The target is the plasmid stabilization protein from Niveispirillum.

Target sequence: MPIAMKVVWRPAALADLSRLISHIAMDNPSAAARLSRRLRQAAENLPIFPYKGRVGAIPDTRELVTVQPYIIVYKVVPDENSLDVLRVWHAAQSRQEVD

Starting nanobody, numbered sequentially along the chain: DVQLVESGGGVVQPGGSLRLSCVASGYISNLLVVGWYRQAPGKEREKVAHIEIYGSTGYADSAKGRFTISRDESKNTVYLQMNSLRPEDTAAYYCRAIGARTFRSYWGQGTLVTVSS

Modelled complex:
């Protein structure tokens, strides 16, 4: 029975999520809460099918696009048995803001 | 529940400066976003500035270049530095926070800023 990968949110991804959610929360806190839950749950479900996201623009990354218009950029790290969430982008956002 | 207490309001001449403080009863690192809003007599409340849990800031057009929002986690306080004050900045100023886990909105009691000769 395989051990499920740990989902690790890197600091940049937490900051991205916070920024996106804060903008909504100032006008509609309940919508912000729902979006936060959807994004977090989508990421937490990734270990079931770790490679279901499309091949990402950044080498060795994948992009989960199921919570439109947001893109979860992640990397599978087999040596650590982890799936690292790197960024959360809005689909219109430039990929030049990768960190 | 989070309680927010504003201070630093007062009367100042045009061109002057004031620094508003918002002291939170809990750790401000547990707040998703803290913002300053203002309401002039007979007008709708408007956002002035906000600061997010990871430090990103945003400003209303009327505040850009004159106001600076910041925070000091050691004092559990968010500041609004207001420079080059104008009579149209006269308002009650309110601190608002949104909890990072609860998404509840909390408001302070307000502090009055009057800009006049």
């Amino acid at each position: 029975m395989p051990i499920a990968m740990k989902v690790v949110w890197r600091p940049a991804a937490l900051a991205d999520l916070s920024r996106l959610i804060s903008h909504i929360a100032m006008d509609n806190p309940s919508a912000a809460a729902r979006l936060s839950r959807r994004l977090r749950q989508a990421a937490e479900n990734l270990p079931i099918f770790p490679y279901k996201g499309r091949v990402g623009a950044i080498p060795d990354t994948r992009e989960l696009v199921t919570v439109q218009p947001y893109i979860i950029v992640y990397k599978v790290v087999p040596d650590e048995n982890s799936l690292d969430v790197l960024r959360v982008w809005h689909a219109a956002q430039s990929r030049q803001e990768v960190d | 529940d989070v309680q927010l207490v504003e201070s630093g309001g007062g009367v100042v001449q045009p061109g002057g400066s004031l620094r508003l403080s918002c002291v939170a009863s809990g750790y401000i690192s547990n707040l998703l976003v803290v913002g300053w809003y203002r309401q002039a007599p007979g007008k709708e409340r408007e956002k002035v500035a906000h600061i997010e849990i990871y430090g990103s800031t945003g400003y209303a057009d009327s505040a850009k270049g004159r106001f600076t929002i910041s925070r000091d986690e050691s004092k559990n306080t968010v500041y609004l530095q207001m420079n080059s004050l104008r009579p149209e900045d006269t308002a009650a100023y309110y601190c608002r926070a949104i909890g990072a886990r609860t998404f509840r909105s909390y408001w302070g009691q307000g502090t009055l800023v009057t800009v006049s000769s």

All structures and binding outcomes here are computed predictions, not measurements.

## Mutant 1

Upon changing His50 to Thr and Ile98 to Gly, the complex is predicted to form far less readily. In the starting binder, His50 rests on target Met26 and Ile98 on target Ala25. The mutant has no reliable pose, perhaps because shrinking both side chains uncovers this nonpolar patch.

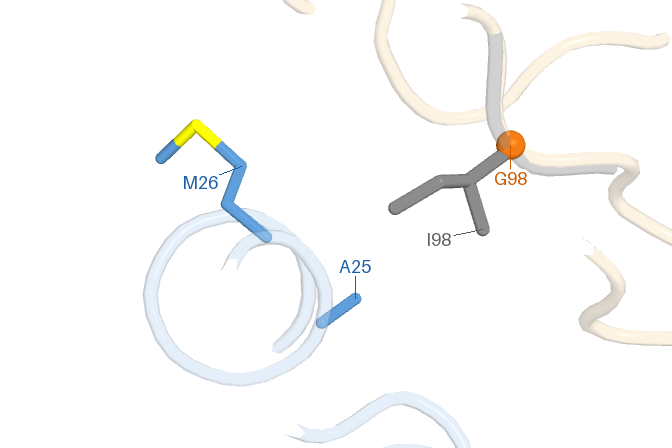
Ile98 to Gly, overlaid on the earlier pose, with the old side chain gray, the new residue orange, and target Ala25 and Met26 blue. Throughout, dashed lines are the polar contacts of just the one model drawn; the description keeps to bonds found in a majority of the models.

## Mutant 2

Introducing Tyr54 to Met and Gly58 to Ser is expected to raise binding. Tyr54 lies against target Leu14, Ala15 and Ser18, while the flexible methionine trades Leu14 for Arg19. Position 58 makes no lasting contact either way. Elsewhere, binder Leu32 and Val33 reach target Ala25, and binder Tyr37 meets target Met26. This added packing may explain the gain, and both changes carry forward.

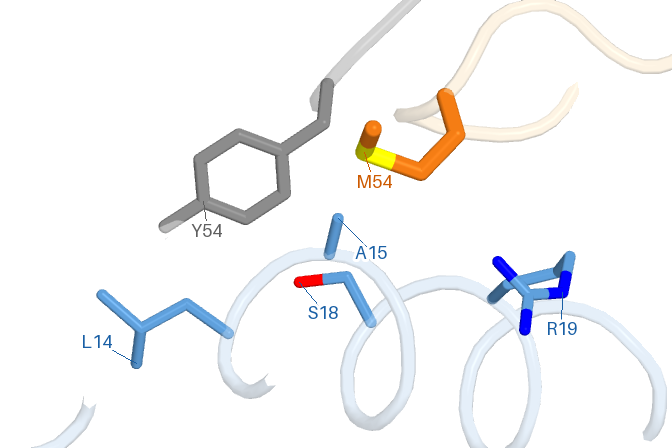
Tyr54 to Met beside target Leu14, Ala15, Ser18 and Arg19.

## Mutant 3

Two changes are made: Glu52 to Gln and Phe103 to Tyr. The predicted outcome is a steep decline from the best design so far. Glu52 hydrogen-bonds to target Ser22, and Phe103 sits among target Ile21, Ala32, Ala33 and Ser36. Losing the charge or pushing a hydroxyl into that mostly nonpolar patch could hurt, but the mutant cannot be placed well enough to tell.

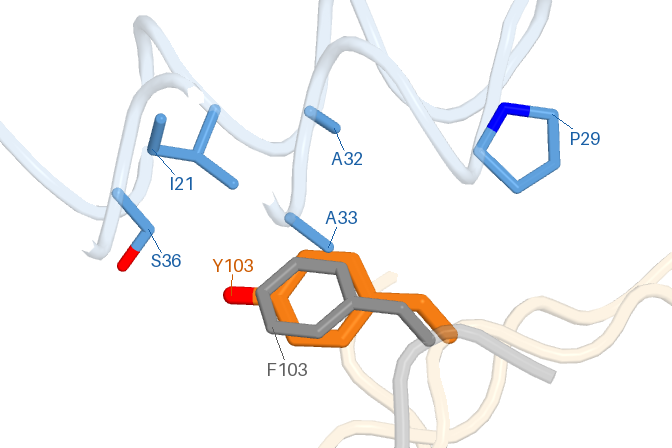
Phe103 to Tyr among target Ile21, Ala32, Ala33 and Ser36.

## Mutant 4

Swap Leu32 to Met and Glu52 to Thr, and the binder ends up much weaker in prediction. Leu32 covers target Ile21, Ser22 and Ala25, while Glu52 reaches target Ser22 and His23. No convincing complex emerges. Threonine may not replace the carboxylate's hydrogen bond, or methionine may fit the helix less snugly.

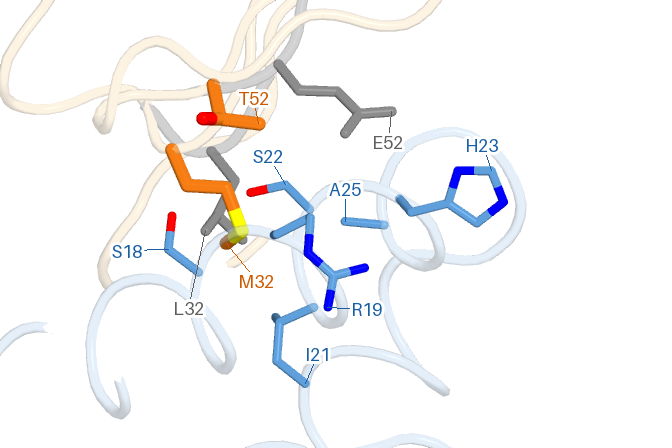
Leu32 to Met and Glu52 to Thr near target Ile21, Ser22, His23 and Ala25.

## Mutant 5

The thing to know about Val34 to Ile with His50 to Ile is that the pair greatly weakens the modelled interaction. Val34 only grazes target Met26, whereas His50 presses against it. A branched side chain may substitute poorly for the flat ring, though the mutant's placement is uncertain.

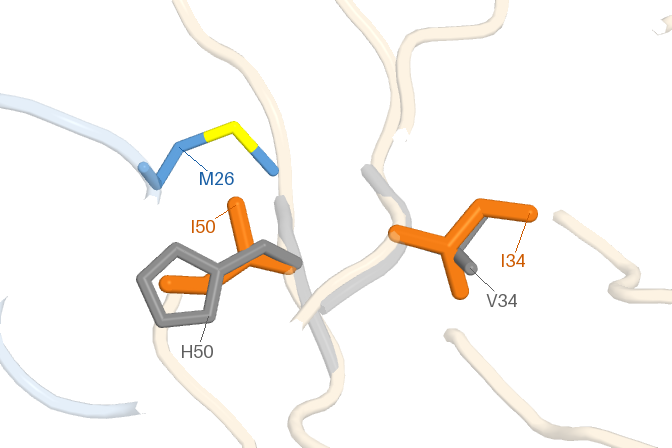
His50 to Ile and Val34 to Ile, overlaid on the earlier pose near target Met26.

## Mutant 6

Upon changing Glu52 to Asp and Met54 back to Tyr, the complex is predicted to form more readily. The shorter acid gives up target Ser22 and His23, hydrogen-bonding instead to Ser18 and the backbone of Arg19. Tyr54 regains target Leu14, and binder Tyr37 adds a hydrogen bond to the target's Met26 backbone.

Since Tyr54 merely restores the starting residue, Asp52 is the likelier cause, although it is not tested alone. Both changes are kept.

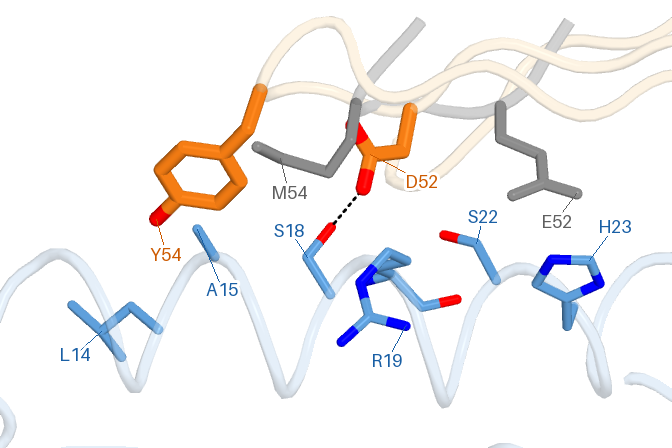
Glu52 to Asp and Met54 to Tyr beside target Leu14, Ser18, Arg19 and Ser22.

## Mutant 7

Introducing Leu31 to Phe, Gly99 to Asn and Ala100 to Lys is expected to raise binding. None of these positions steadily touches the target, before or after, though binder Leu32 regains contact with target Ile21. The contacts explain little here, and an effect on loop shape is only a possibility. All three changes join the best design so far.

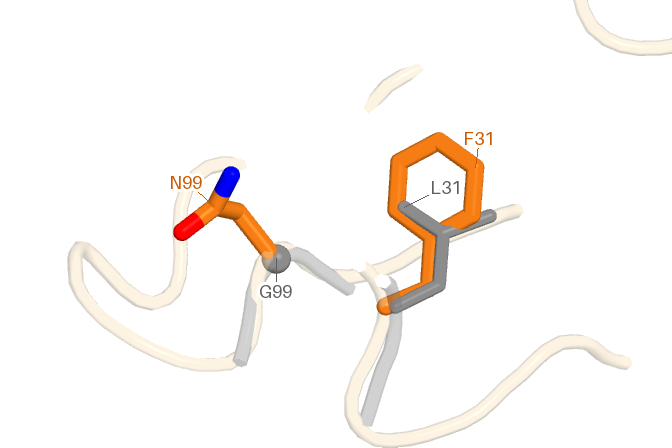
Leu31 to Phe and Gly99 to Asn, with no target residue close enough to draw.

## Mutant 8

Three changes are made: Tyr54 to Gly, Ser56 to Ala and Phe103 to Met. The computed outcome is a sharp decline. The two rings cover separate target patches, around Leu14 and Ala32, and Ser56 touches target Arg19. Removing both rings plausibly costs too much packing, and the model finds no dependable arrangement.

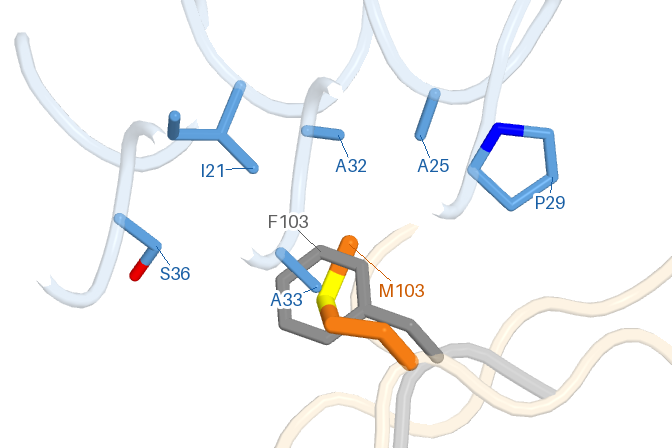
Phe103 to Met near target Ile21, Ala32 and Ala33.

## Mutant 9

Swap Tyr54 to Ile, Phe103 to Arg and Ser105 to Tyr, and the predicted binder ends up far weaker. Again both original rings go, and the pose is unresolved. Arginine would bring a charge to nonpolar target Ile21, Ala32 and Ala33, while Tyr105 might crowd target Pro29, which serine only brushes.

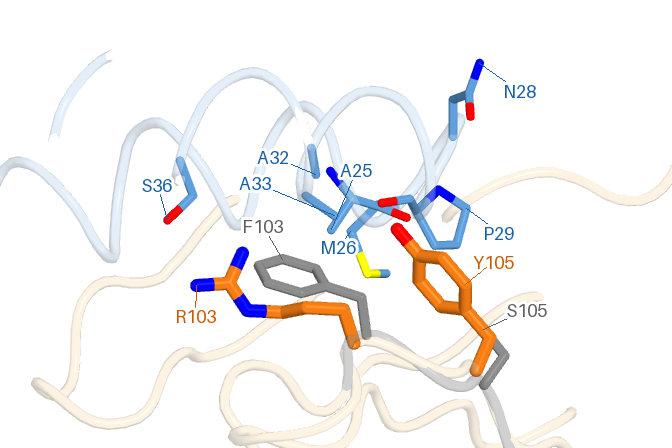
Phe103 to Arg and Ser105 to Tyr, overlaid on the earlier pose near target Pro29, Ala32 and Ala33.

## Mutant 10

The thing to know about Ser56 to Thr with Arg96 to Pro is that the pair severely weakens the predicted interaction. Thr56 still touches target Arg19. Pro96 lies against target Met26 but cannot donate arginine's hydrogen bond to its backbone. Binder Tyr37 also leaves that backbone for target Asp27, and binder Lys47 loses its packing against both residues. This disrupted network probably accounts for much of the drop.

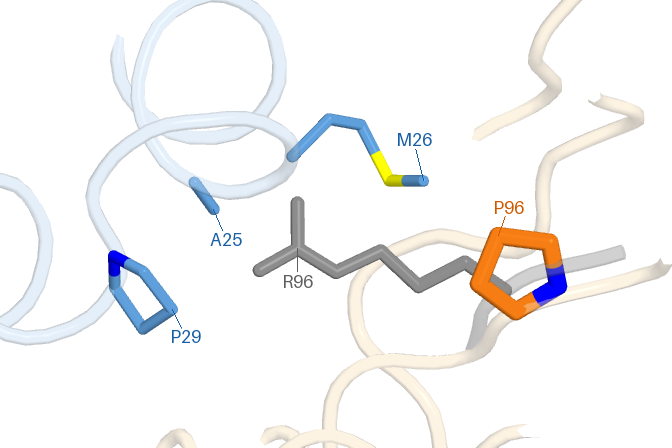
Arg96 to Pro beside target Ala25, Met26 and Pro29.

## Mutant 11

Upon changing Ile53 to Val and Ile98 to Leu, the modelled complex forms less readily. Position 53 skims target Ser18 either way. Leu98 keeps target Ala25 and adds Pro29, but binder Leu32 loses target Ile21. A new contact may therefore come at the cost of fit elsewhere.

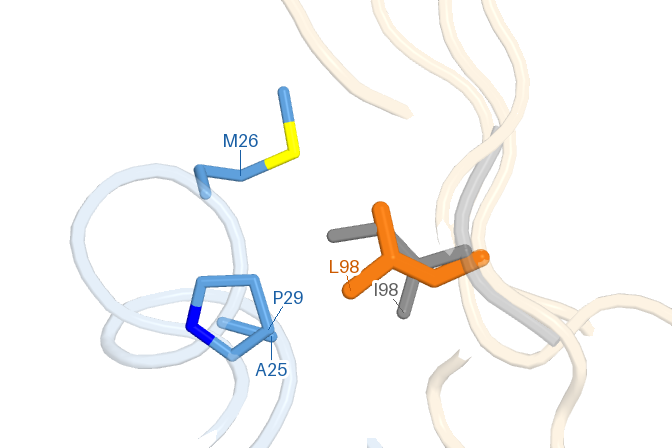
Ile98 to Leu near target Ala25, Met26 and Pro29.

## Mutant 12

Introducing Val33 to Leu, Asp52 to Ser and Ile98 to Tyr is expected to lower binding drastically. Val33 sits against target Ser22 and Met26, and Ile98 against target Ala25, so larger residues may not fit. Serine may also miss the hydrogen bonds of Asp52. Without a trustworthy pose, these remain guesses.

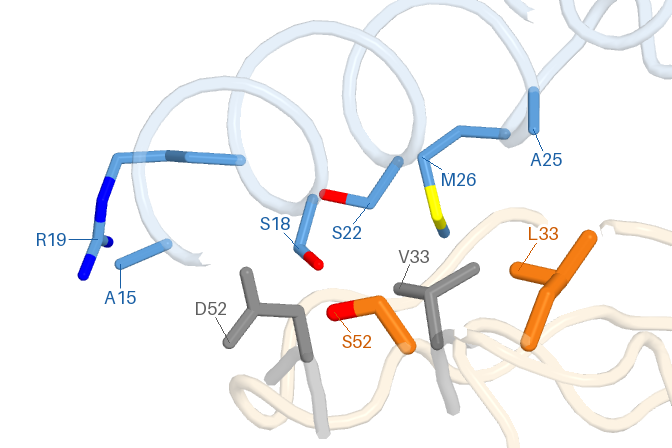
Val33 to Leu and Asp52 to Ser near target Ser18, Arg19, Ser22 and Met26.

## Mutant 13

Two changes are made: His50 to Met and Asp52 to Tyr. The predicted result is a large decline. Met50 keeps target Met26 but loses His23. Tyr52 leans on target Ser22 and His23 without aspartate's hydrogen bonds, and binder Tyr37 loses its bond to the target's Met26 backbone. New packing appears elsewhere, but apparently cannot replace these polar links.

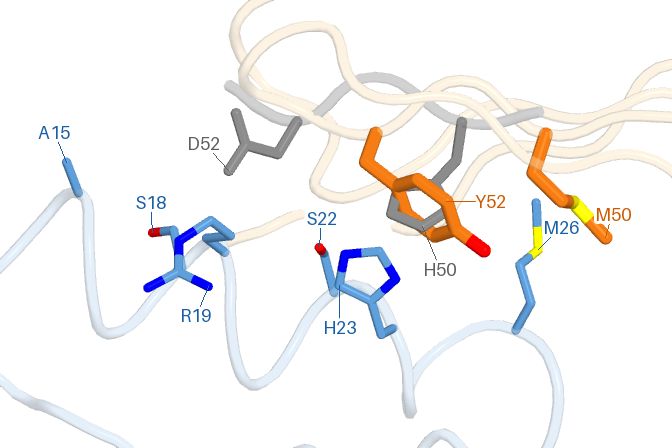
Asp52 to Tyr and His50 to Met beside target Ser18, Ser22, His23 and Met26.

## Mutant 14

Swap Val33 to Thr and Ser56 to Thr, and the binder ends up weaker in the model. Thr56 retains target Arg19, while Thr33 keeps target Ser22 but loses Met26. Threonine resembles valine in shape, yet its hydroxyl probably suits methionine less well than a methyl does.

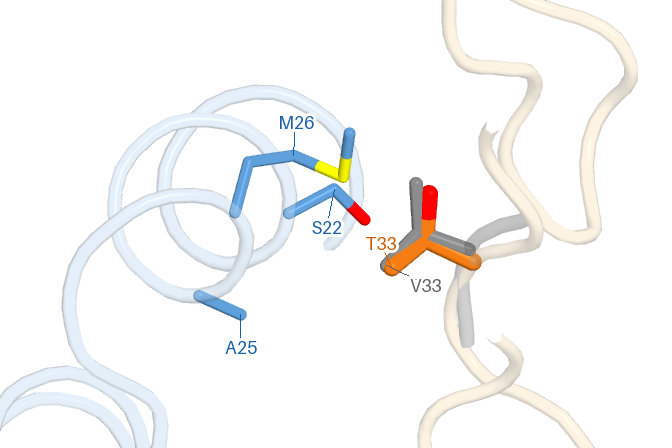
Val33 to Thr beside target Ser22, Ala25 and Met26.

## Mutant 15

The thing to know about Leu32 to Met, Asp52 to Val and Ser58 to Ile is that together they greatly weaken the computed interaction. Met32 trades target Ser18 and Ser22 for Ala25, and Ile58 settles against target His23. Val52 touches target Ser18 and Ser22, but its side chain cannot hydrogen-bond. Binder Val33 and Tyr37 also release target Met26, so the losses seem to outweigh the added packing.

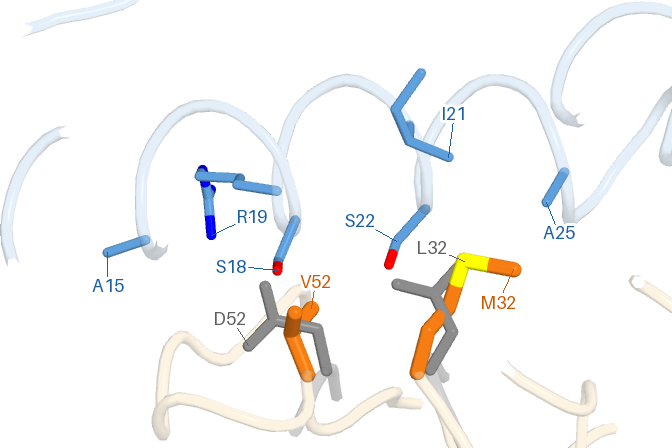
Asp52 to Val and Leu32 to Met near target Ser18, Ile21, Ser22 and Ala25.

## Mutant 16

Upon changing Tyr54 to Ile and Arg96 to Met, the complex is predicted to form much less readily. Isoleucine lacks the ring that spans target Leu14, Ala15 and Ser18, and methionine cannot supply arginine's hydrogen bond to the target's Met26 backbone. Either loss could explain why no clear binding mode appears.

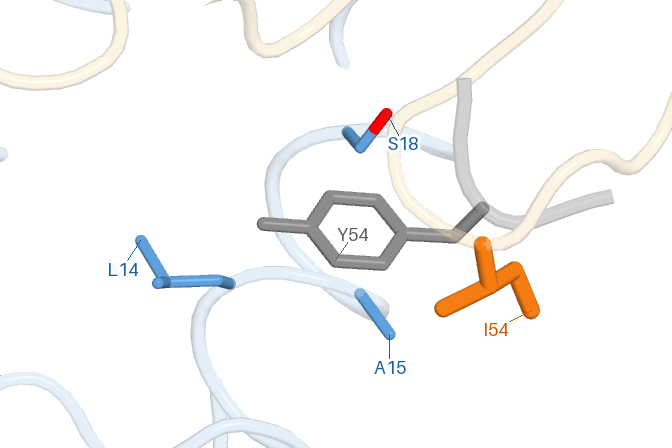
Tyr54 to Ile beside target Leu14, Ala15 and Ser18.

## What the target wants

The best design overall is mutant 7, predicted to bind far better than the start. It carries Leu31 to Phe, Glu52 to Asp, Gly58 to Ser, Gly99 to Asn and Ala100 to Lys.

Final sequence: DVQLVESGGGVVQPGGSLRLSCVASGYISNFLVVGWYRQAPGKEREKVAHIDIYGSTSYADSAKGRFTISRDESKNTVYLQMNSLRPEDTAAYYCRAINKRTFRSYWGQGTLVTVSS

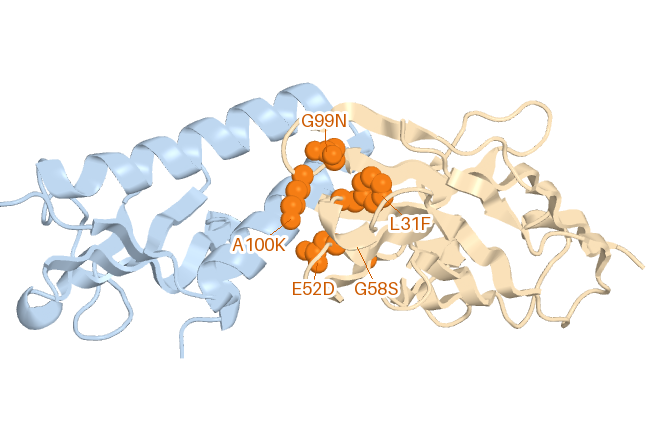
The final complex, with the target pale blue, the binder pale orange and side chains that differ from the start as orange spheres.

Every mutant combines changes, so preferences at single positions are inferences. The predictions favor surrounding target Met26 with binder Val33, Tyr37, Lys47 and His50, while Tyr37 and Arg96 hydrogen-bond to its backbone and Lys47 forms a salt bridge with target Asp27. At binder position 52, they favor a short acid that bonds to target Ser18 and the Arg19 backbone.

Nonpolar packing completes the site: binder Leu32 and Ile98 meet target Ile21 and Ala25, and binder Phe103 covers target Ile21, Ala32 and Ala33. Binder position 54 accepts tyrosine or methionine near target Ala15.

The predictions disfavor designs that lose the acid at binder position 52 or the donor at 96, replace His50 or Phe103, or alter the branched hydrophobic residues at 32, 33 and 98. Extra packing does not appear to repay lost hydrogen bonds.